# Nanobody variants against an anticodon-binding domain-containing protein

Target, an anticodon-binding domain-containing protein from Pseudomonadota: MMLHRAVLGSLERFIGILIEQYAGAFPVWLTPVQAVVVTITEDANGAAQSVVEKLRQQGLRAELDARNETLSYKVREHSLQKIPYVLVVGRKEAADGTVTVRKLGTDAQQTVPVDEFVERLVDEGRLP

Starting nanobody, numbered sequentially: QVQLVETGGGLVQAGGSLRLSCAASGNISSFLLVGWYRQAPGKQRELVAAILGTNLLDYADSVQGRFTISRDNAKNAVYLQMNSLTPEDTAVYFCNALGKFYSPYEPSYDYWGQGTQVTVSS

Predicted starting complex, target first:
């Protein structure tokens, strides 16, 4: 039993080495949070939560950022954490059933239907 | 490395205007975010205004309609026009520039100026 606990401690150290080797920028299938959904206004919170739930139902690690902060503050914070996807849901996106996608490592933002994006991210997360 | 230097702070009466300037030592036109934060005594630093990407302007609710952020890419400069100032706008104002990440393996390029004091008297 003690040997098994020592092995678990080594796994925690191994995870730390992996984080250091990738300089905090893991591939999507290794990241602790794969997508964060950020809201612009409170009336988009319901739509944003639905997006998070759809992603989680597919086994993806997603979080909601509905804090009363500006879009730029939220984008800055999650970009510094190098979260692969920051999904923006404002009033228009909520009404249209879309998300505006910012992917780590690209200059462009693209607005896409929610279900289309969920399918794309599920496919990306399955291919280690 | 990029250095940011703020100018334009000072003392102004309530209802007055001030224009802050942030001069960058290098090209910041392609940065993810450039903008202004402020910190009042005893408070946390808060975002005031930012340019996200090329032209998406974003303002704190408390300054919407009174402050205008702009930039001059040829001069590597970012500006904050502050109108209708109130004593609650009193703070140290900081310029910030956050670089884009084109690869998950790049280091974070998060640059801050040293700040300029803005004081609004009643």
């Amino acid at each position: 039993m003690m040997l098994h606990r020592a092995v678990l401690g080594s796994l925690e150290r191994f995870i730390g080495i992996l984080i250091e080797q990738y300089a905090g920028a893991f591939p999507v299938w290794l990241t602790p949070v794969q997508a964060v959904v950020v809201t612009i206004t409170e009336d988009a919170n319901g739509a944003a939560q639905s997006v998070v739930e759809k992603l989680r139902q597919q086994g993806l690690r997603a979080e909601l950022d509905a804090r009363n902060e500006t879009l730029s503050y939220k984008v800055r914070e999650h970009s510094l954490q190098k979260i692969p996807y920051v999904l923006v849901v404002g009033r228009k996106e909520a009404a249209d059933g879309t998300v505006t996608v910012r992917k780590l490592g690209t200059d462009a933002q693209q607005t896409v239907p929610v279900d289309e994006f969920v399918e794309r991210l599920v496919d990306e997360g399955r291919l280690p | 490395q990029v250095q940011l230097v703020e100018t334009g702070g000072g003392l102004v009466q309530a209802g007055g205007s001030l224009r802050l300037s942030c001069a960058a030592s290098g090209n910041i036109s392609s940065f993810l975010l450039v903008g202004w934060y402020r910190q009042a005594p005893g408070k946390q630093r808060e975002l005031v205004a930012a340019i996200l990407g090329t032209n998406l302007l974003d303002y704190a609710d408390s300054v919407q309609g009174r402050f205008t952020i702009s930039r001059d890419n040829a001069k590597n400069a970012v500006y904050l026009q502050m109108n209708s100032l109130t004593p609650e706008d009193t703070a140290v104002y900081f310029c910030n520039a956050l670089g884009k990440f084109y690869s998950p393996y790049e280091p974070s390029y998060d640059y801050w100026g040293q700040g300029t004091q803005v004081t609004v008297s009643s």

All structures and mutation effects were inferred from computed predictions, not measured.

## 1. Y102->G, D110->E

With Y102->G and D110->E, the binder was predicted to bind less strongly than the start. Its Y102 had grazed target G105, and its D110 had formed a salt bridge with target R76. The variant could not be placed reliably, so neither mutation could be singled out.

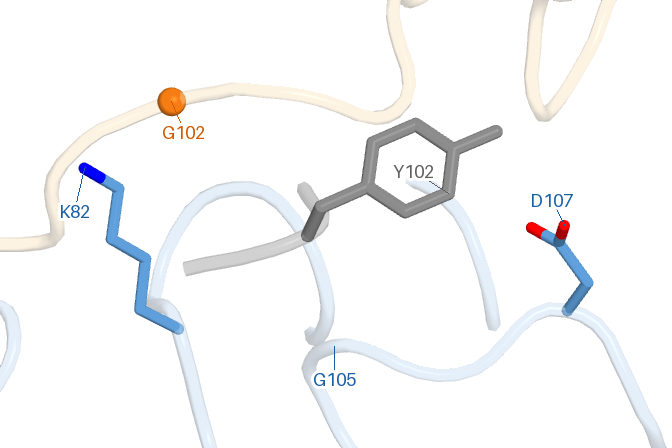
Y102->G laid onto the earlier pose, with the old side chain gray, the new residue orange and target K82, G105 and D107 blue. The close-ups each come from a single predicted structure, whose polar contacts are dashed; only those that persist from model to model count as bonds in the text.

## 2. L33->D, F101->G

When L33->D and F101->G were introduced into the start, predicted binding declined. Binder residue 33 traded packing on target S72 and R76 for a salt bridge with R102, and the pose shifted. Binder F101 had rested against target S79, L80, K82 and L104 and bonded to the G105 backbone. Glycine only brushed K82, a loss that probably outweighed the new bridge.

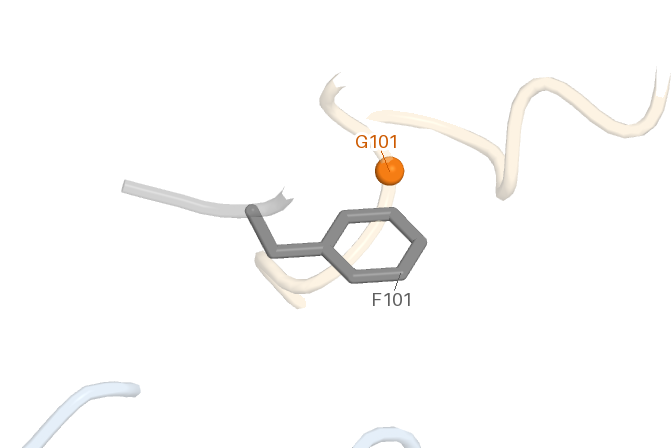
F101->G, with the old binder laid onto the new pose.

## 3. L33->D, T54->S, D110->E

Modelled binding under L33->D, T54->S and D110->E was improved, and this variant became the running best. Binder D33 again paired with target R102, E110 kept the bridge to target R76, and S54 lightly touched target D107 through Q109. No mutation was isolated, but the result suggested that the glycines had been the liabilities in the earlier variants.

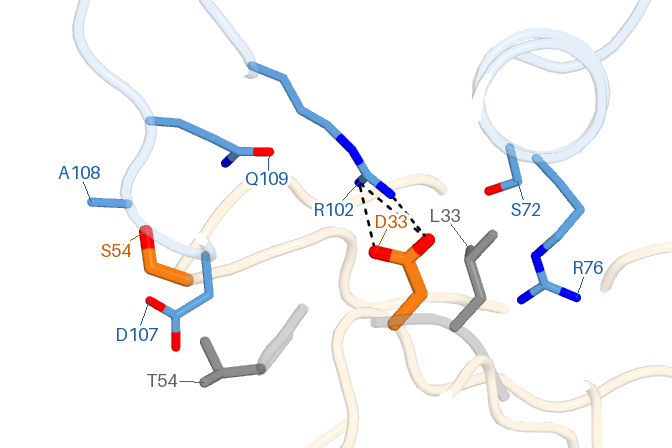
L33->D and T54->S beside target S72, R76, R102 and D107 through Q109.

## 4. S54->T, F101->Y, Y102->G

For S54->T, F101->Y and Y102->G, the computed consequence was a large loss of binding. Binder residue 54 remained marginal. Tyrosine at 101 lost phenylalanine's packing on target S79, K82 and L104, while glycine at 102 loosened the contact with target G105. The damage probably came from these CDR3 changes.

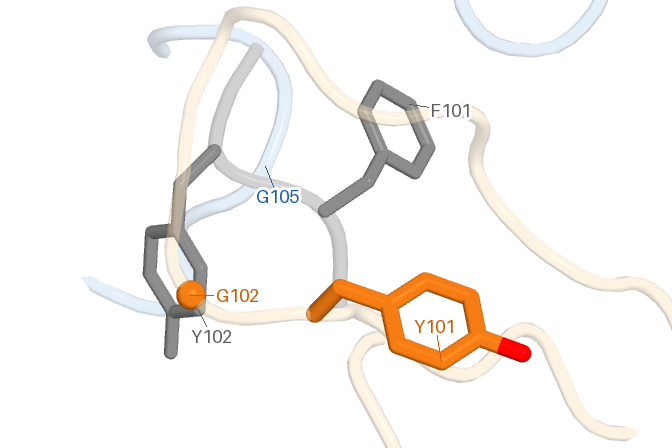
F101->Y and Y102->G near target G105, with the old binder laid onto the new pose.

## 5. L32->Q, F101->I

In our screen, L32->Q with F101->I was predicted to strengthen binding, and both were carried forward. Binder I101 kept the packing on target S79, K82 and L104 and regained the backbone hydrogen bond with G105, so an aromatic ring seemed unnecessary there. Binder Q32 gave up leucine's packing on target R102 and D107, and its share of the gain was unclear.

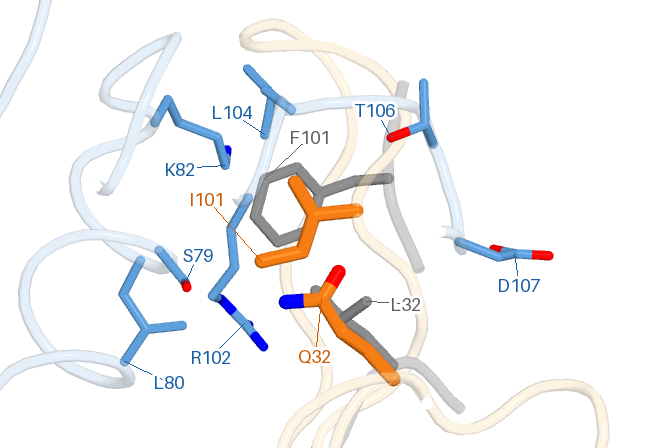
F101->I and L32->Q among target S79, K82, R102, L104 and D107.

## 6. A50->S, G53->A

With A50->S and G53->A, the binder was expected to bind far less strongly, and no dependable pose emerged. Its A50 had only grazed target S72, and its G53 target R102 and Q109. Such faint contacts did not explain the drop; CDR2 may have needed a backbone shape that favors glycine.

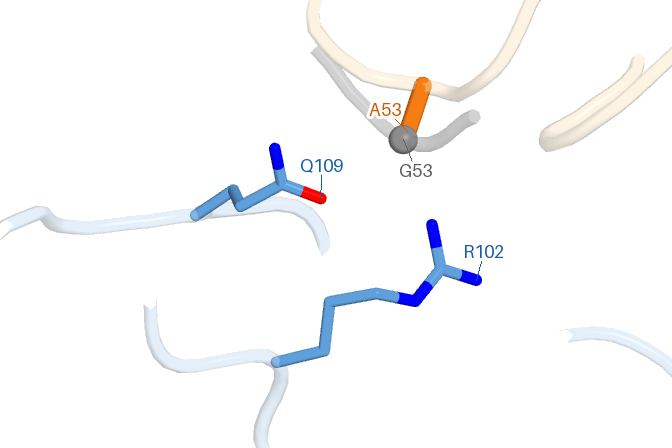
G53->A beside target R102 and Q109.

## 7. S108->D

When S108->D entered the running best, predicted binding declined sharply. Serine had skimmed target L80 and K82, whereas aspartate pressed against L80, plausibly a poor setting for a charge. Binder L56 also moved from target L71 to T100 and Q109, and binder Y105 left target F26.

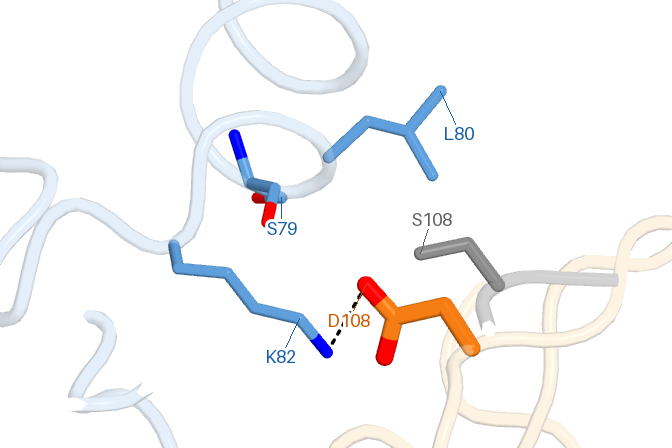
S108->D beside target S79, L80 and K82.

## 8. L56->T, E110->G

Computed binding under L56->T and E110->G was severely impaired, leaving the pose uncertain. The mutations removed both a leucine lying against target L71 and V88 and the acid paired with target R76. Either loss could have been responsible.

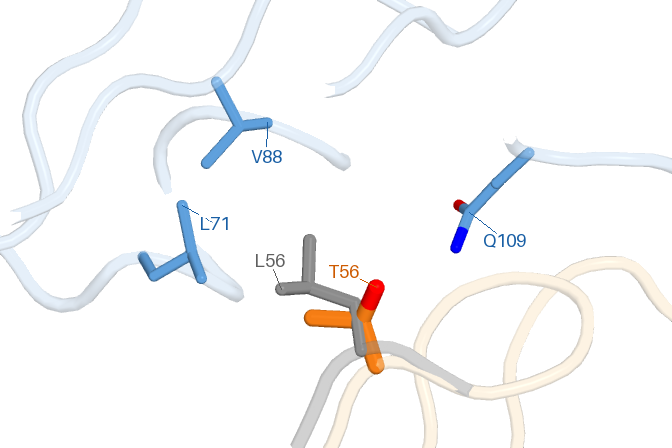
L56->T laid onto the earlier pose near target L71, V88 and Q109.

## 9. G53->Y, Y102->I, P104->Q

For G53->Y, Y102->I and P104->Q, the predicted result was a large loss of binding, with no trustworthy pose. Binder P104 had nestled against target F26 and K82, while the other two residues made only slight contact. Losing proline's rigidity or crowding position 53 were both plausible causes.

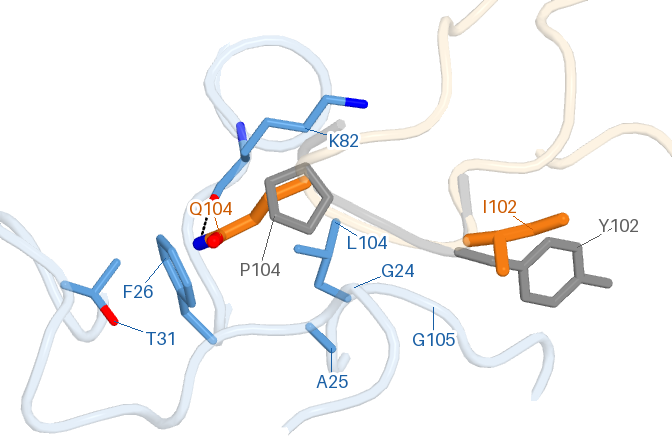
P104->Q and Y102->I near target F26, K82, L104 and G105.

## 10. N96->P

In our screen, N96->P was predicted to weaken binding greatly. The asparagine's hydrogen bond to target R76 disappeared, the pose moved, and binder I101 came off target K82 and L104. Proline, which lacks a backbone NH, may also have distorted the base of CDR3.

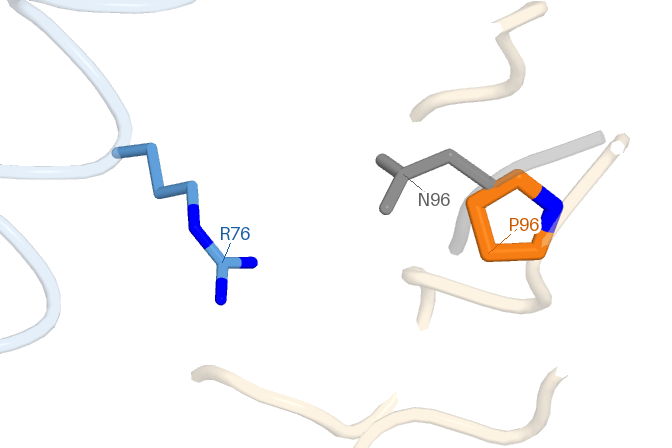
N96->P beside target R76.

## 11. S54->Y

With S54->Y, the binder was expected to bind far less strongly. Both residues merely brushed target D107 and Q109, although binder L56 slid from target L71 to Q109. The ring may have disturbed CDR2, but the contacts hardly accounted for so large an effect.

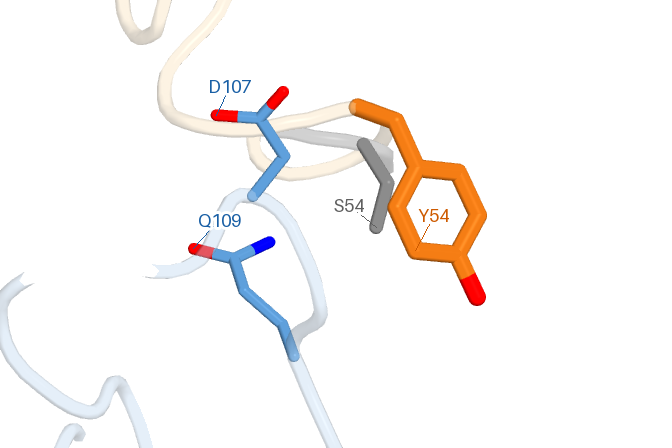
S54->Y beside target D107 and Q109.

## 12. I101->K

When I101->K was introduced, modelled binding fell steeply and the complex could not be placed with confidence. Isoleucine had lain against target S79, K82 and L104. Lysine would put a positive charge beside that lysine and leucine, a likely mismatch with both.

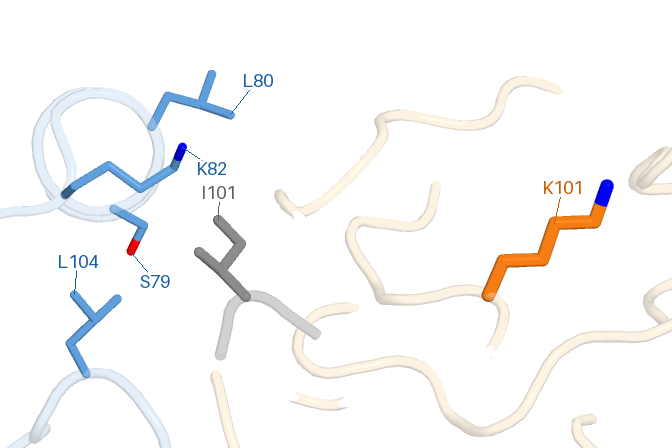
I101->K laid onto the earlier pose near target S79, L80, K82 and L104.

## 13. D33->E, A50->L, L52->F

Predicted binding under D33->E, A50->L and L52->F was badly impaired, and no reliable pose remained. Binder D33 had paired with target R102, A50 had grazed target S72, and L52 had fitted against target L71, S72 and V75. All three replacements were larger, suggesting crowding without showing where.

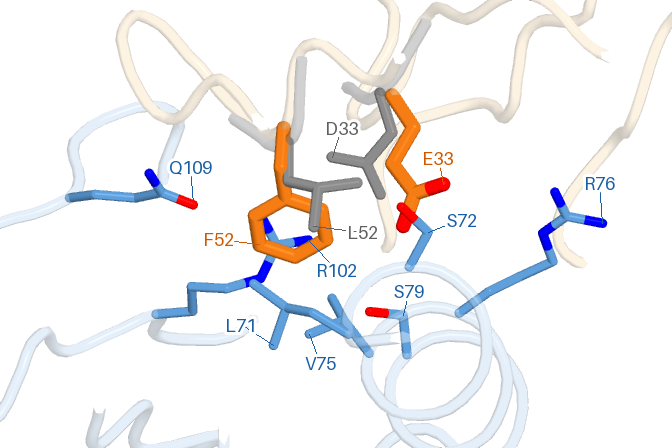
L52->F and D33->E laid onto the earlier pose near target L71, S72, V75 and R102.

## 14. K100->Y

For K100->Y, the computed consequence was a gain in binding, making this the running best. Lysine's salt bridge with target D107 gave way to tyrosine packing on target S79, L80 and L104. Binder I101 left target S79 and gained a backbone hydrogen bond to K82, while binder Y102 settled on target A25 and bonded to the F26 backbone.

Covering this largely nonpolar surface apparently outweighed losing the bridge and binder N96's bond to target R76. Binder L56 also left target L71, so that change alone probably did not explain variants 7 and 11.

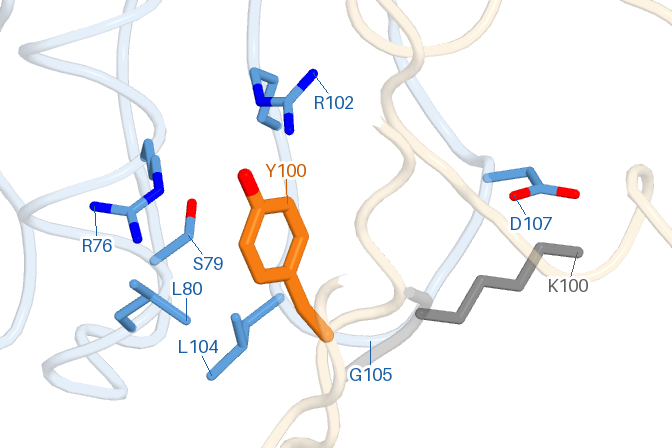
K100->Y among target S79, L80, L104 and D107.

## 15. L98->F, S103->I

In our screen, L98->F with S103->I was predicted to weaken binding. Binder I103 touched target G24 but lost serine's hydrogen bonds to G24 and K82. Binder F98 still lay against target R76, which gained a hydrogen bond from binder Y37 but lost its bridge to binder E110. Either set of polar losses could have mattered.

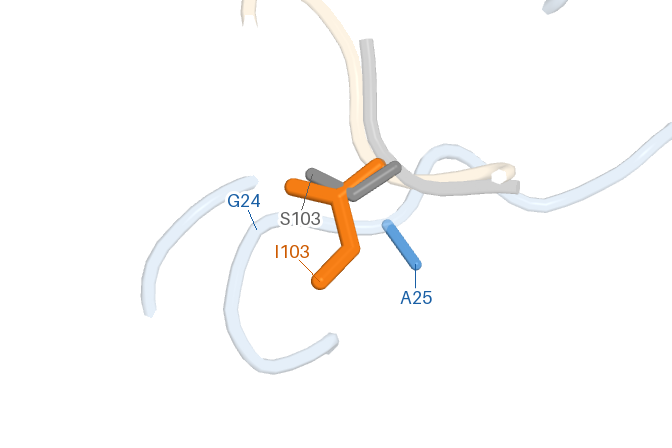
S103->I beside target G24 and A25.

## 16. Y100->H

With Y100->H, the binder was predicted to bind less strongly. Histidine kept none of tyrosine's packing on target S79, L80 and L104, and the contacts that binder I101 and Y102 had gained in variant 14 vanished. The smaller, more polar ring seemed unable to hold the loop in place.

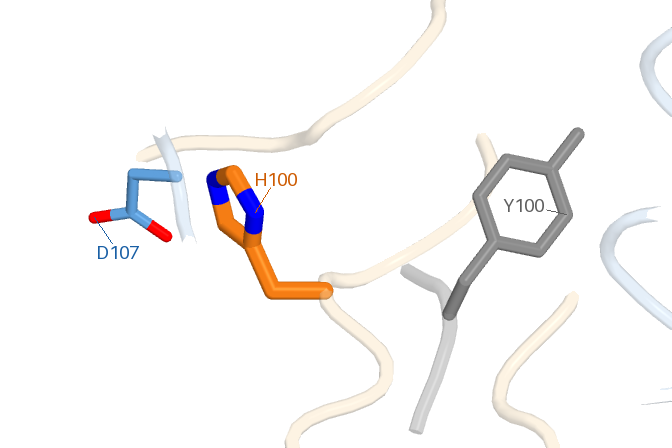
Y100->H near target D107, with the old binder laid onto the new pose.

## 17. Y102->G

When Y102->G alone entered the running best, predicted binding declined sharply. Tyrosine had covered target A25, F26, P84 and L104 and bonded to the F26 backbone; glycine only skimmed target G105. The pose shifted and binder Y100 left target S79 and L80, suggesting that the two tyrosines supported each other.

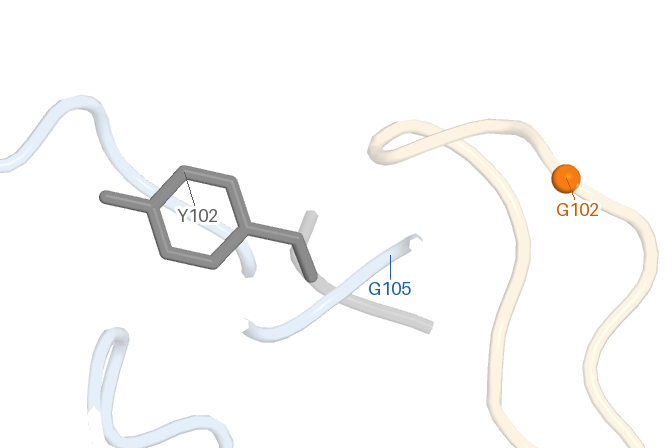
Y102->G near target G105, with the old binder laid onto the new pose.

## What the predictions favored

Variant 14 was the overall best and was predicted to bind far better than the start, with a confidently modelled interface. It carried L32->Q, L33->D, T54->S, K100->Y, F101->I and D110->E.

Final sequence: QVQLVETGGGLVQAGGSLRLSCAASGNISSFQDVGWYRQAPGKQRELVAAILGSNLLDYADSVQGRFTISRDNAKNAVYLQMNSLTPEDTAVYFCNALGYIYSPYEPSYEYWGQGTQVTVSS

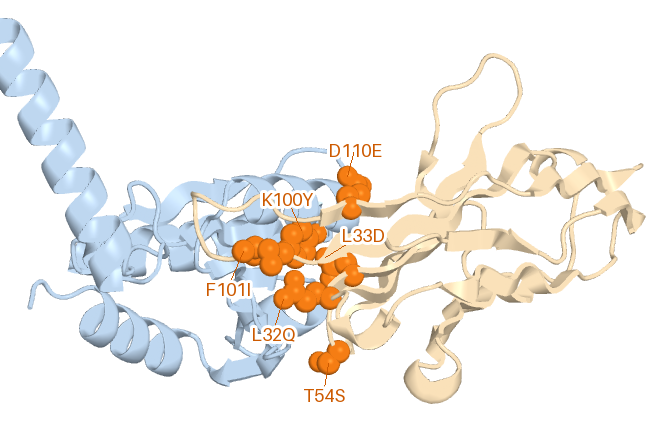
The final complex, with the target pale blue, the binder pale orange and side chains that differ from the start as orange spheres.

The clearest predicted preference was for tyrosines at binder positions 100 and 102, the first covering target S79, L80 and L104 and the second the patch around A25, F26 and P84. Nonpolar I101 between them and hydrogen-bonding S103 beside them tied the CDR3 backbone to target K82.

The favored designs also placed acids at binder positions 33 and 110, opposite target R102 and R76, although neither was tested alone. Binder L47, L52 and D58 held the target stretch from T70 to V75, and binder L56 covered target V88, T100 and Q109.

The predictions disfavored lysine at binder position 101, aspartate at 108, histidine at 100, glycine at 102 and proline at 96. Every variant that enlarged a residue between 50 and 54 was also predicted to bind much more weakly, though only S54->Y was isolated.